The target is a DUF6146 family protein from Flavobacteriaceae.

Target sequence: MKSTAHYYLIILLCLVTVYSCNMTKIKQDANTNEEPVVIKNDSLSYEITIIDPGFTNYLNTVARPPGYHSLIFLENKNRLYVSVWNSRVNSPTNFNPNVYSNIIDYDPFINYGYDVNYKLFNYFEFAQRKYRMRLR

Starting minibinder sequence: NMEGMTEEERQARRREFYRYVYKALRNGVKFSDEEFDELDEKYGDDPLLKEIIDALREAKEEAEAQ

Folding the sequences together gives this model.
Amino acid sequence: MKSTAHYYLIILLCLVTVYSCNMTKIKQDANTNEEPVVIKNDSLSYEITIIDPGFTNYLNTVARPPGYHSLIFLENKNRLYVSVWNSRVNSPTNFNPNVYSNIIDYDPFINYGYDVNYKLFNYFEFAQRKYRMRLR
Amino acid sequence: NMEGMTEEERQARRREFYRYVYKALRNGVKFSDEEFDELDEKYGDDPLLKEIIDALREAKEEAEAQ
């Protein structure tokens, strides 16, 4: 095909592919209109989108405020939590895939910054309460 | 043994562990009991890494108890 429309489609597909690098989506209720929590670092083109009812309220009410935990504490907890979470995603016959629905792309060598680590940590704290499970 | 290491050496061993374990988990790898024993032997003297190894082993044990 030689039409200009095919070139735009190819370019669009390439842009979508490039934009999706370093992206994670956790959607725990397919039928919700719950507002997503977007955890991002734009300078790294990094994003985690979480659609899990109650999480926004948890962040605004139960979570310790930003600054209570050090960055190092949050990073160490997230390294541990992500490792356990991803191991459970890999075992869908033993761990409910409606909870452990997708791999979380978290590279322990990348400095994602405080906001990413704070929100991700609090998602794990929220999820442990909501789903009555322990990552650790 | 952590008492004989510089901070740079300790961080290098942590990076080695993270690179190996997190890449494996992202690619769908399930660690065997023998692989956990090897991780524990090599990295278990670091309390931070030991905590991760123990958590992953407990998740496997919990899965097997089903």

All structures and changes in binding described here are computed predictions, not laboratory measurements.

## Design 1: Glu58Val

Q: Glu58, on the binder's third helix, forms a salt bridge with the target's Arg136. Is the predicted effect of Glu58Val on affinity positive, negative, or null?

A: Negative, so the starting sequence remains our working design. Val58 makes no lasting contact with the target. A short, uncharged side chain cannot pair with arginine, which probably explains the loss.

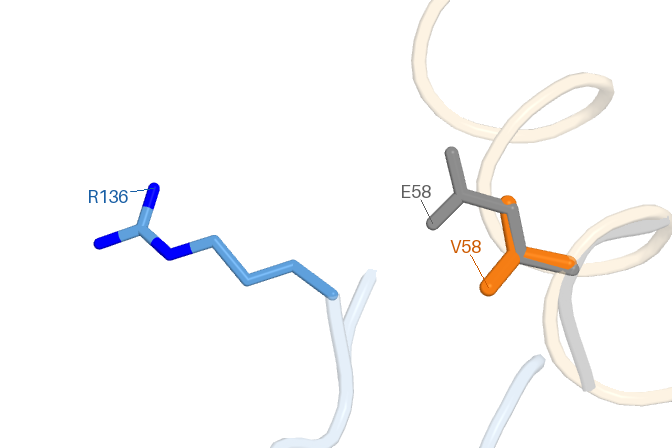
Glu58Val near the target's Arg136, with the old side chain in gray, the new one in orange and the target in blue. The close-ups each come from a single predicted structure, whose polar contacts are dashed; some don't hold up in repeat predictions, and the text doesn't count them.

## Design 2: Tyr22Phe

Q: Tyr22, on the binder's first helix, rests against the target's Arg79, Ser83 and Pro108 and hydrogen bonds to the Arg79 backbone. Quick check on Tyr22Phe: gain, loss, or wash?

A: A large predicted gain, and this becomes the working design. Phe22 gives up the hydrogen bond, keeps the packing and also reaches the target's Val82. The site seems to suit a plain ring, perhaps because the hydroxyl's bond does not repay the cost of taking it out of water.

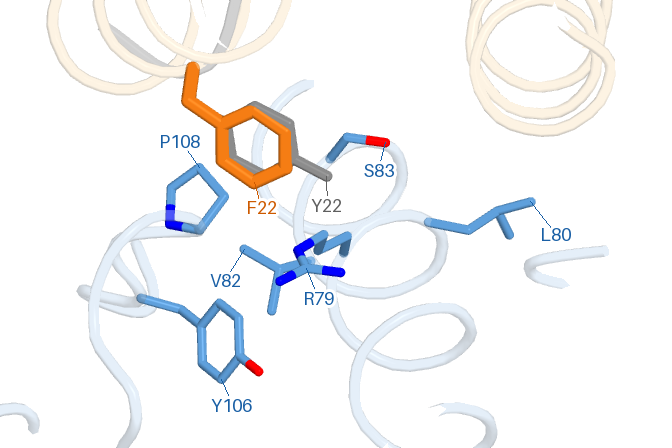
Tyr22Phe among the target's Arg79, Val82, Ser83 and Pro108.

## Design 3: Ala63Gln

Q: Ala63, late in the binder's third helix, touches the target's Asn94 and Phe95, and its backbone hydrogen bonds to Asn94. Would you expect the Ala63Gln version to bind better than the working design?

A: No, it is predicted to be a poorer binder, and alanine stays. Gln63 still touches Asn94 but loses the hydrogen bond and Phe95. The longer side chain may keep this end of the helix from settling close.

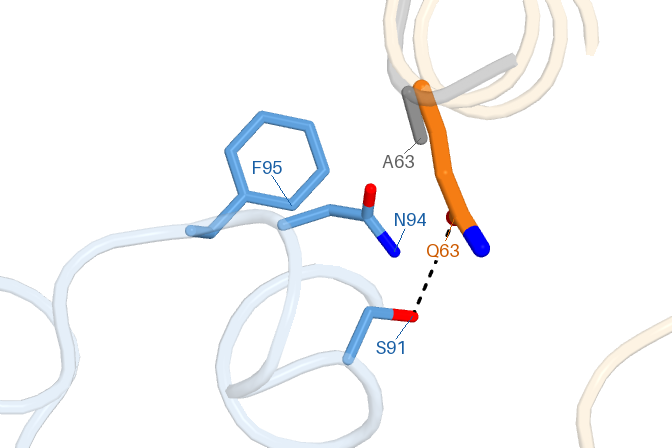
Ala63Gln beside the target's Ser91, Asn94 and Phe95.

## Design 4: Gly4Asp

Q: Gly4 lies in a loop near the binder's N-terminus, with no stable target contact. Is binding enhanced by Gly4Asp?

A: No, modelled binding is essentially unaltered, so we keep glycine. Asp4 finds no partner either, and its charge is probably too distant to matter.

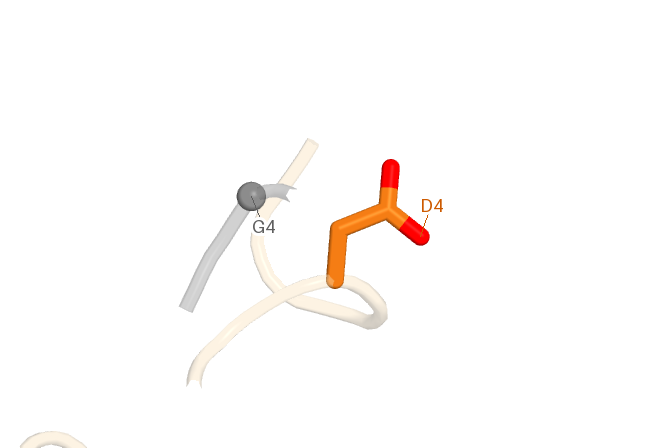
Gly4Asp, with no target residue near enough to show.

## Design 5: Leu48Phe

Q: Leu48, on the binder's third helix, sits against the target's Asn76. Is the computed effect of Leu48Phe on affinity positive, negative, or null?

A: Strongly negative, and leucine stays. Phe48 touches the same Asn76, so the contacts do not explain the drop. A bulky, rigid ring may simply fit less well here.

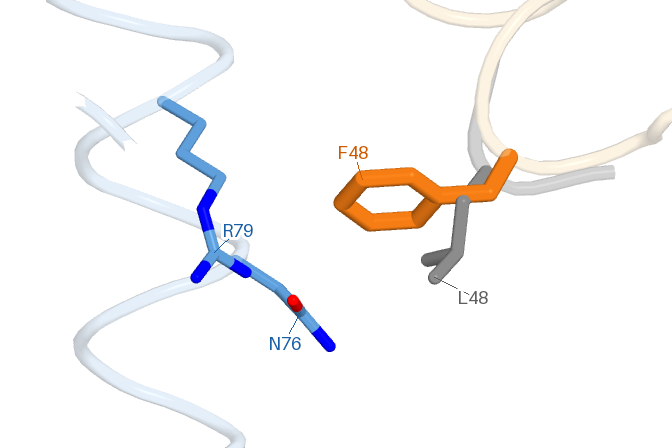
Leu48Phe next to the target's Asn76 and Arg79.

## Design 6: Ala59Asp

Q: Ala59, on the binder's third helix, only grazes the target's Ser87, Arg88 and Phe95. What is your call on Ala59Asp: gain, loss, or wash?

A: A predicted gain, and the working design now carries Tyr22Phe + Ala59Asp. Asp59 forms a salt bridge with Arg88 and leans on Phe95. Elsewhere, the binder's Glu62 loses its own bridge to Arg88, while its Phe22 and Ala63 part from the target's Ser83 and Phe95, respectively. Position 59 appears to be the better place from which to offer Arg88 a negative charge.

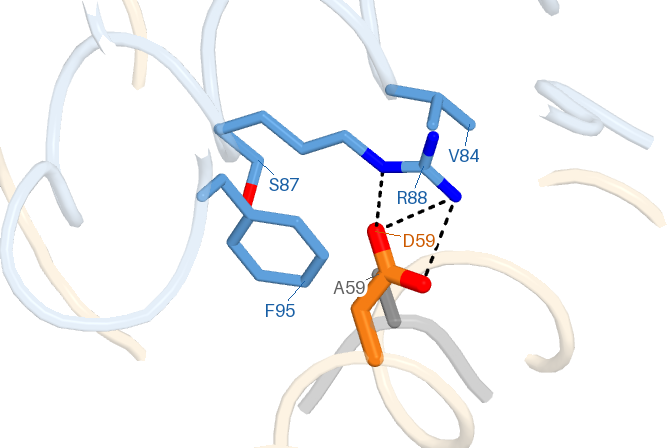
Ala59Asp among the target's Val84, Ser87, Arg88 and Phe95.

## Design 7: Glu38Ala

Q: Glu38, on the binder's second helix, has no regular partner on the target. Is the Glu38Ala version a better binder than the working design?

A: No, they are predicted to be on par, and we keep glutamate. Ala38 is also out of contact, as expected for a helix that lies outside the interface.

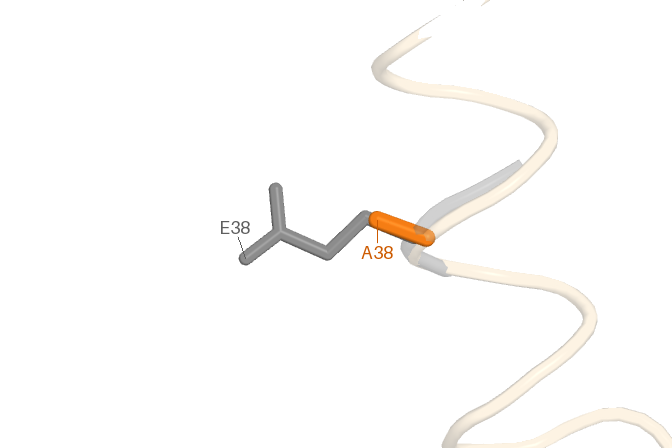
Glu38Ala, with no target residue close enough to draw.

## Design 8: Glu51Ala

Q: Glu51, on the binder's third helix, lies against the target's Leu80. Does Glu51Ala enhance binding?

A: No, predicted binding is much the same, and the mutation is left out. Ala51 only brushes Leu80, which suggests that glutamate's contact with this hydrophobic residue contributes little.

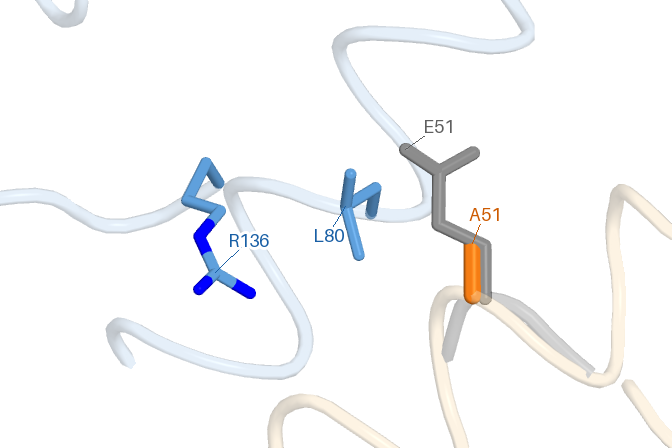
Glu51Ala near the target's Leu80 and Arg136.

## Design 9: Phe22Tyr

Q: The binder's Phe22 now meets the target's Arg79, Val82 and Pro108. With Asp59 in place, is the effect of the reversal Phe22Tyr positive, negative, or null?

A: Negative for predicted affinity, so phenylalanine stays. Tyr22 hydrogen bonds to the target's Ser83 and the Arg79 backbone and still touches Arg79 and Pro108, but it loses Val82. In both backgrounds, nonpolar packing seems worth more here than hydrogen bonding.

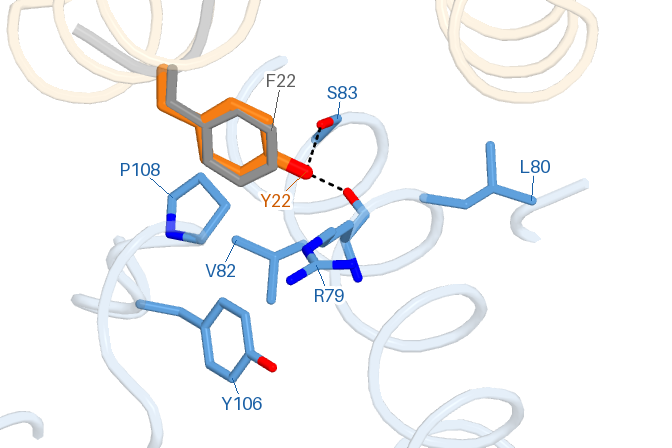
Phe22Tyr with the target's Arg79, Val82, Ser83 and Pro108.

## Design 10: Arg15Ala

Q: Arg15, on the binder's first helix, rests on the target's Phe109. Quick check on Arg15Ala: gain, loss, or wash?

A: A wash in the prediction, and arginine stays. Ala15 still touches Phe109, and the binder's Glu51 picks up a contact with the target's Arg136. Neither length nor charge appears necessary at position 15.

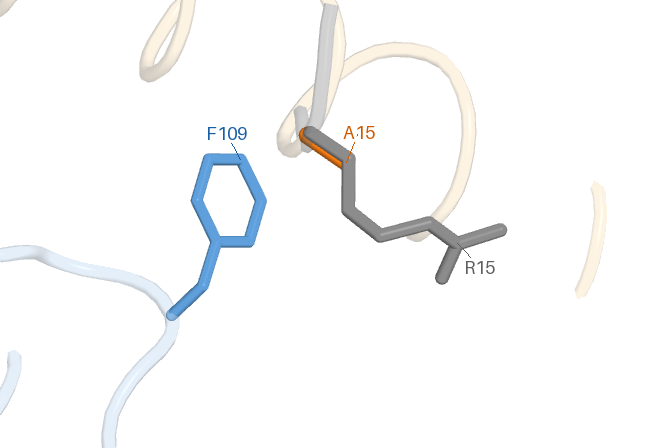
Arg15Ala beside the target's Phe109.

## Design 11: Arg15Tyr

Q: Take the binder's Arg15 again, lying against the target's Phe109. Would the Arg15Tyr version bind better than the working design?

A: No, the two are computed to be on par, so the working design stands. Tyr15 contacts Phe109, and the binder's Arg26 gains packing against the target's Asp105. Neighbouring aromatic rings can interact favorably, but here tyrosine shows no advantage.

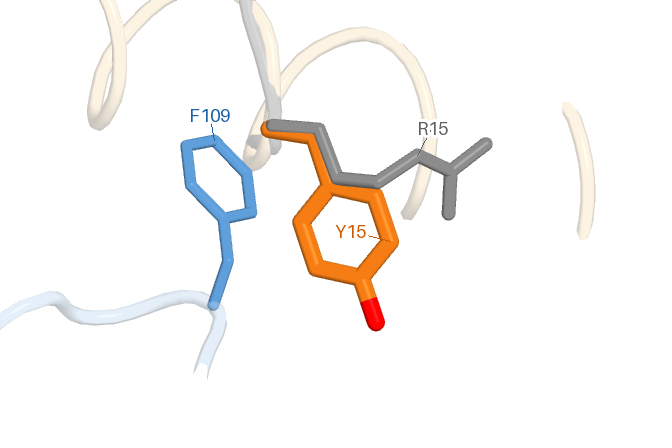
Arg15Tyr beside the target's Phe109.

## Design 12: Arg26Lys

Q: Arg26, on the binder's first helix, forms a salt bridge with the target's Asp105. Is binding enhanced by Arg26Lys?

A: No, it is predicted to be essentially unaltered, and we keep arginine. Lys26 makes the same bridge, so the positive charge likely matters more than the group that carries it.

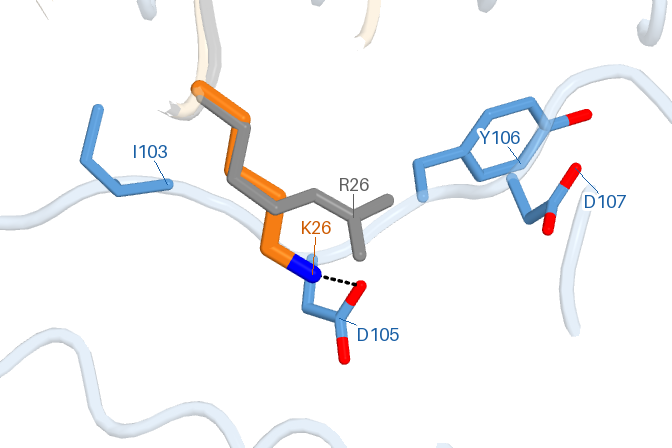
Arg26Lys near the target's Ile103, Asp105, Tyr106 and Asp107.

## Design 13: Ile52Tyr

Q: Ile52, on the binder's third helix, makes a hydrophobic contact with the target's Leu80. Is the modelled effect of Ile52Tyr on affinity positive, negative, or null?

A: Strongly negative, and isoleucine stays. Tyr52 touches the target's Arg79 and Leu80 and hydrogen bonds to the Leu80 backbone, while the binder's Phe22 loses the target's Val82. A large ring with a polar tip may disturb the snug fit around it.

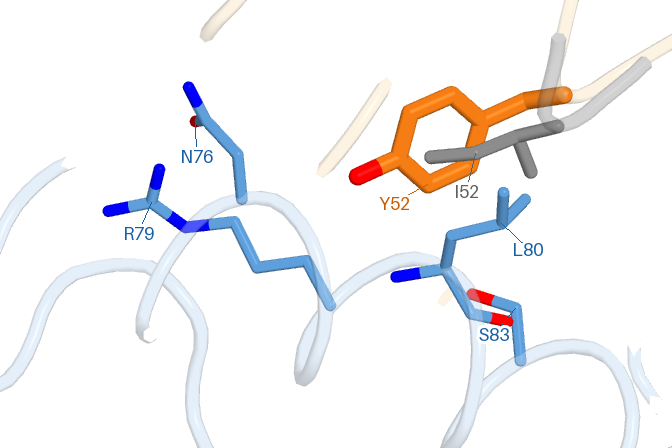
Ile52Tyr among the target's Asn76, Arg79, Leu80 and Ser83.

## Design 14: Leu48Phe

Q: The binder's Leu48 still meets the target's Asn76. Now that the working design carries Asp59, is Leu48Phe a gain, a loss, or a wash?

A: A predicted loss again, though less severe, and we keep leucine. Phe48 retains Asn76, so the contacts still offer no explanation. The repeat suggests that the difficulty lies with the ring at this position.

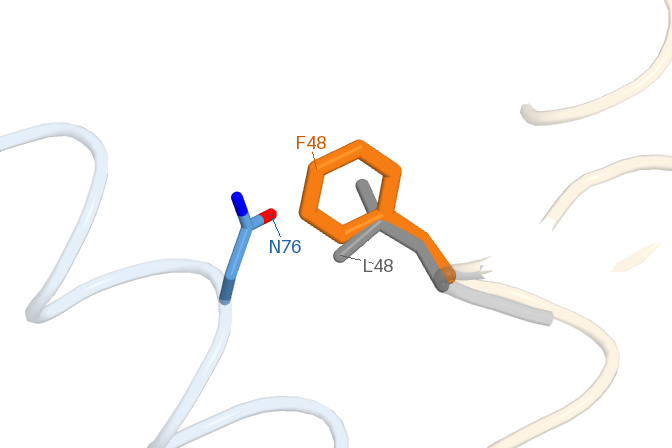
Leu48Phe next to the target's Asn76.

## Design 15: Gln66Asn

Q: Gln66, at the binder's C-terminus, makes only glancing contact with the target's Asn94. Is the Gln66Asn version a better binder than the working design?

A: No, they are predicted to be on par, and glutamine stays. The shorter Asn66 holds no steady contact, so that light touch probably counts for little.

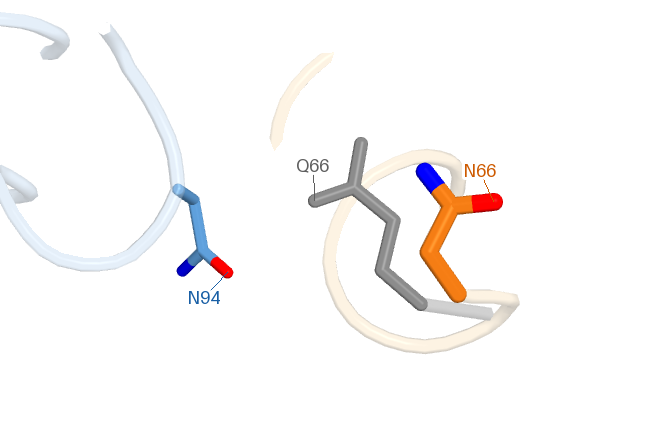
Gln66Asn near the target's Asn94.

## Design 16: Ile52Gln

Q: Return to the binder's Ile52, nestled against the target's Leu80. Does Ile52Gln enhance binding?

A: No, predicted binding is greatly diminished, and we keep isoleucine. Gln52 retains Leu80 and hydrogen bonds to the target's Ser83. The binder's Phe22 regains Ser83, and the target's Phe95 trades the binder's Asp59 for Ala63. Tyrosine and glutamine both add a hydrogen bond yet fare far worse, which points to a preference for a compact, wholly nonpolar side chain.

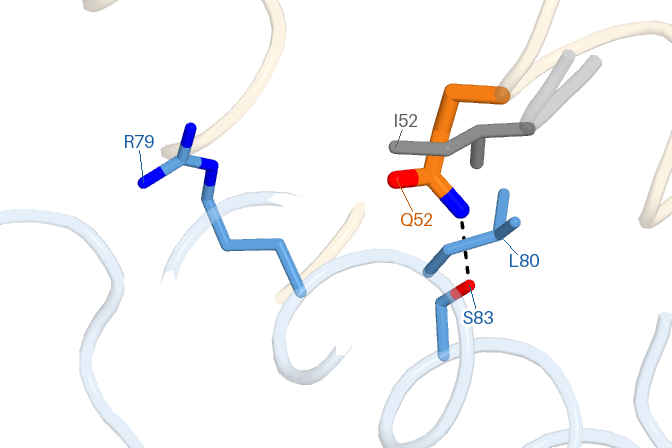
Ile52Gln among the target's Arg79, Leu80 and Ser83.

## Design 17: Leu25Val

Q: Leu25, on the binder's first helix, touches the target's Ser83 and Ser87, and its backbone hydrogen bonds to the target's Asn90. Is the predicted effect of Leu25Val on affinity positive, negative, or null?

A: Positive, and the mutation joins the working design. Val25 keeps Ser87 and the Asn90 bond but exchanges Ser83 for the target's Asn86. The binder's Arg26 gains a backbone hydrogen bond to Asn90 and a contact with the target's Ile103, although its Phe22 neighbour loses the target's Val82. The shorter side chain may let this end of the helix sit closer.

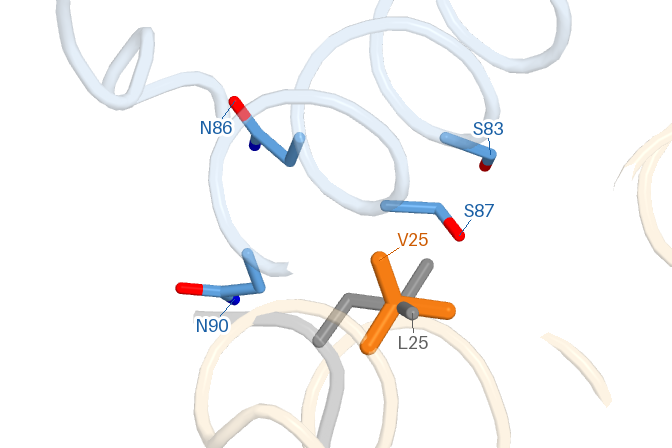
Leu25Val among the target's Ser83, Asn86, Ser87 and Asn90.

## The resulting design

The best design overall is Tyr22Phe + Leu25Val + Ala59Asp. It is predicted to bind far better than the starting sequence, and its interface is modelled with confidence.

Final sequence: NMEGMTEEERQARRREFYRYVFKAVRNGVKFSDEEFDELDEKYGDDPLLKEIIDALREDKEEAEAQ

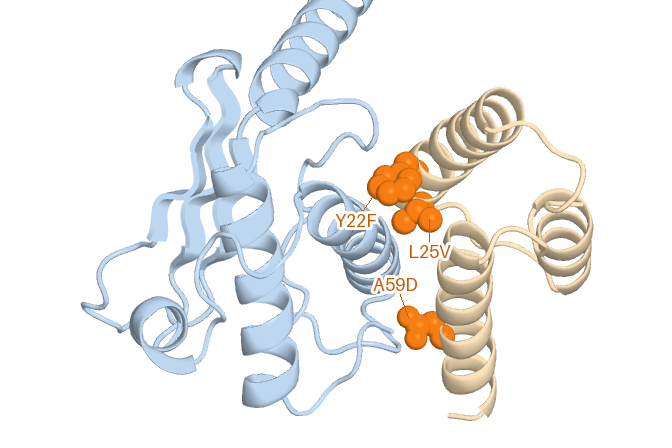
The whole final complex, with the target in pale blue, the binder in pale orange and the side chains changed by Tyr22Phe + Leu25Val + Ala59Asp as orange spheres.

## What this target wants

The binder's first and third helices carry most of the modelled interface. On the first, the predictions favor phenylalanine over tyrosine at 22, against the target's Arg79 and Pro108, and valine over leucine at 25, against its Asn86 and Ser87. Either arginine or lysine at 26 pairs with the target's Asp105, and position 15 tolerates very different side chains. The binder's Tyr18 and Arg19 meet the target's Phe109, and the binder's loop residue Lys30 bonds to the target's Asn90 backbone, but these positions are untested.

On the third helix, the predictions favor aliphatic side chains at 48 and 52, facing the target's Asn76 and Leu80, an aspartate at 59 for its Arg88, and a small alanine at 63 beside its Asn94. They also favor glutamate over valine at 58, although the bridge to the target's Arg136 is absent from the final model.

The changes to avoid, by these predictions, are a hydroxyl on the ring at 22, phenylalanine at 48, and longer side chains with polar tips at 52 or 63. Close fit and well-placed charge appear to count for more than extra side-chain hydrogen bonds.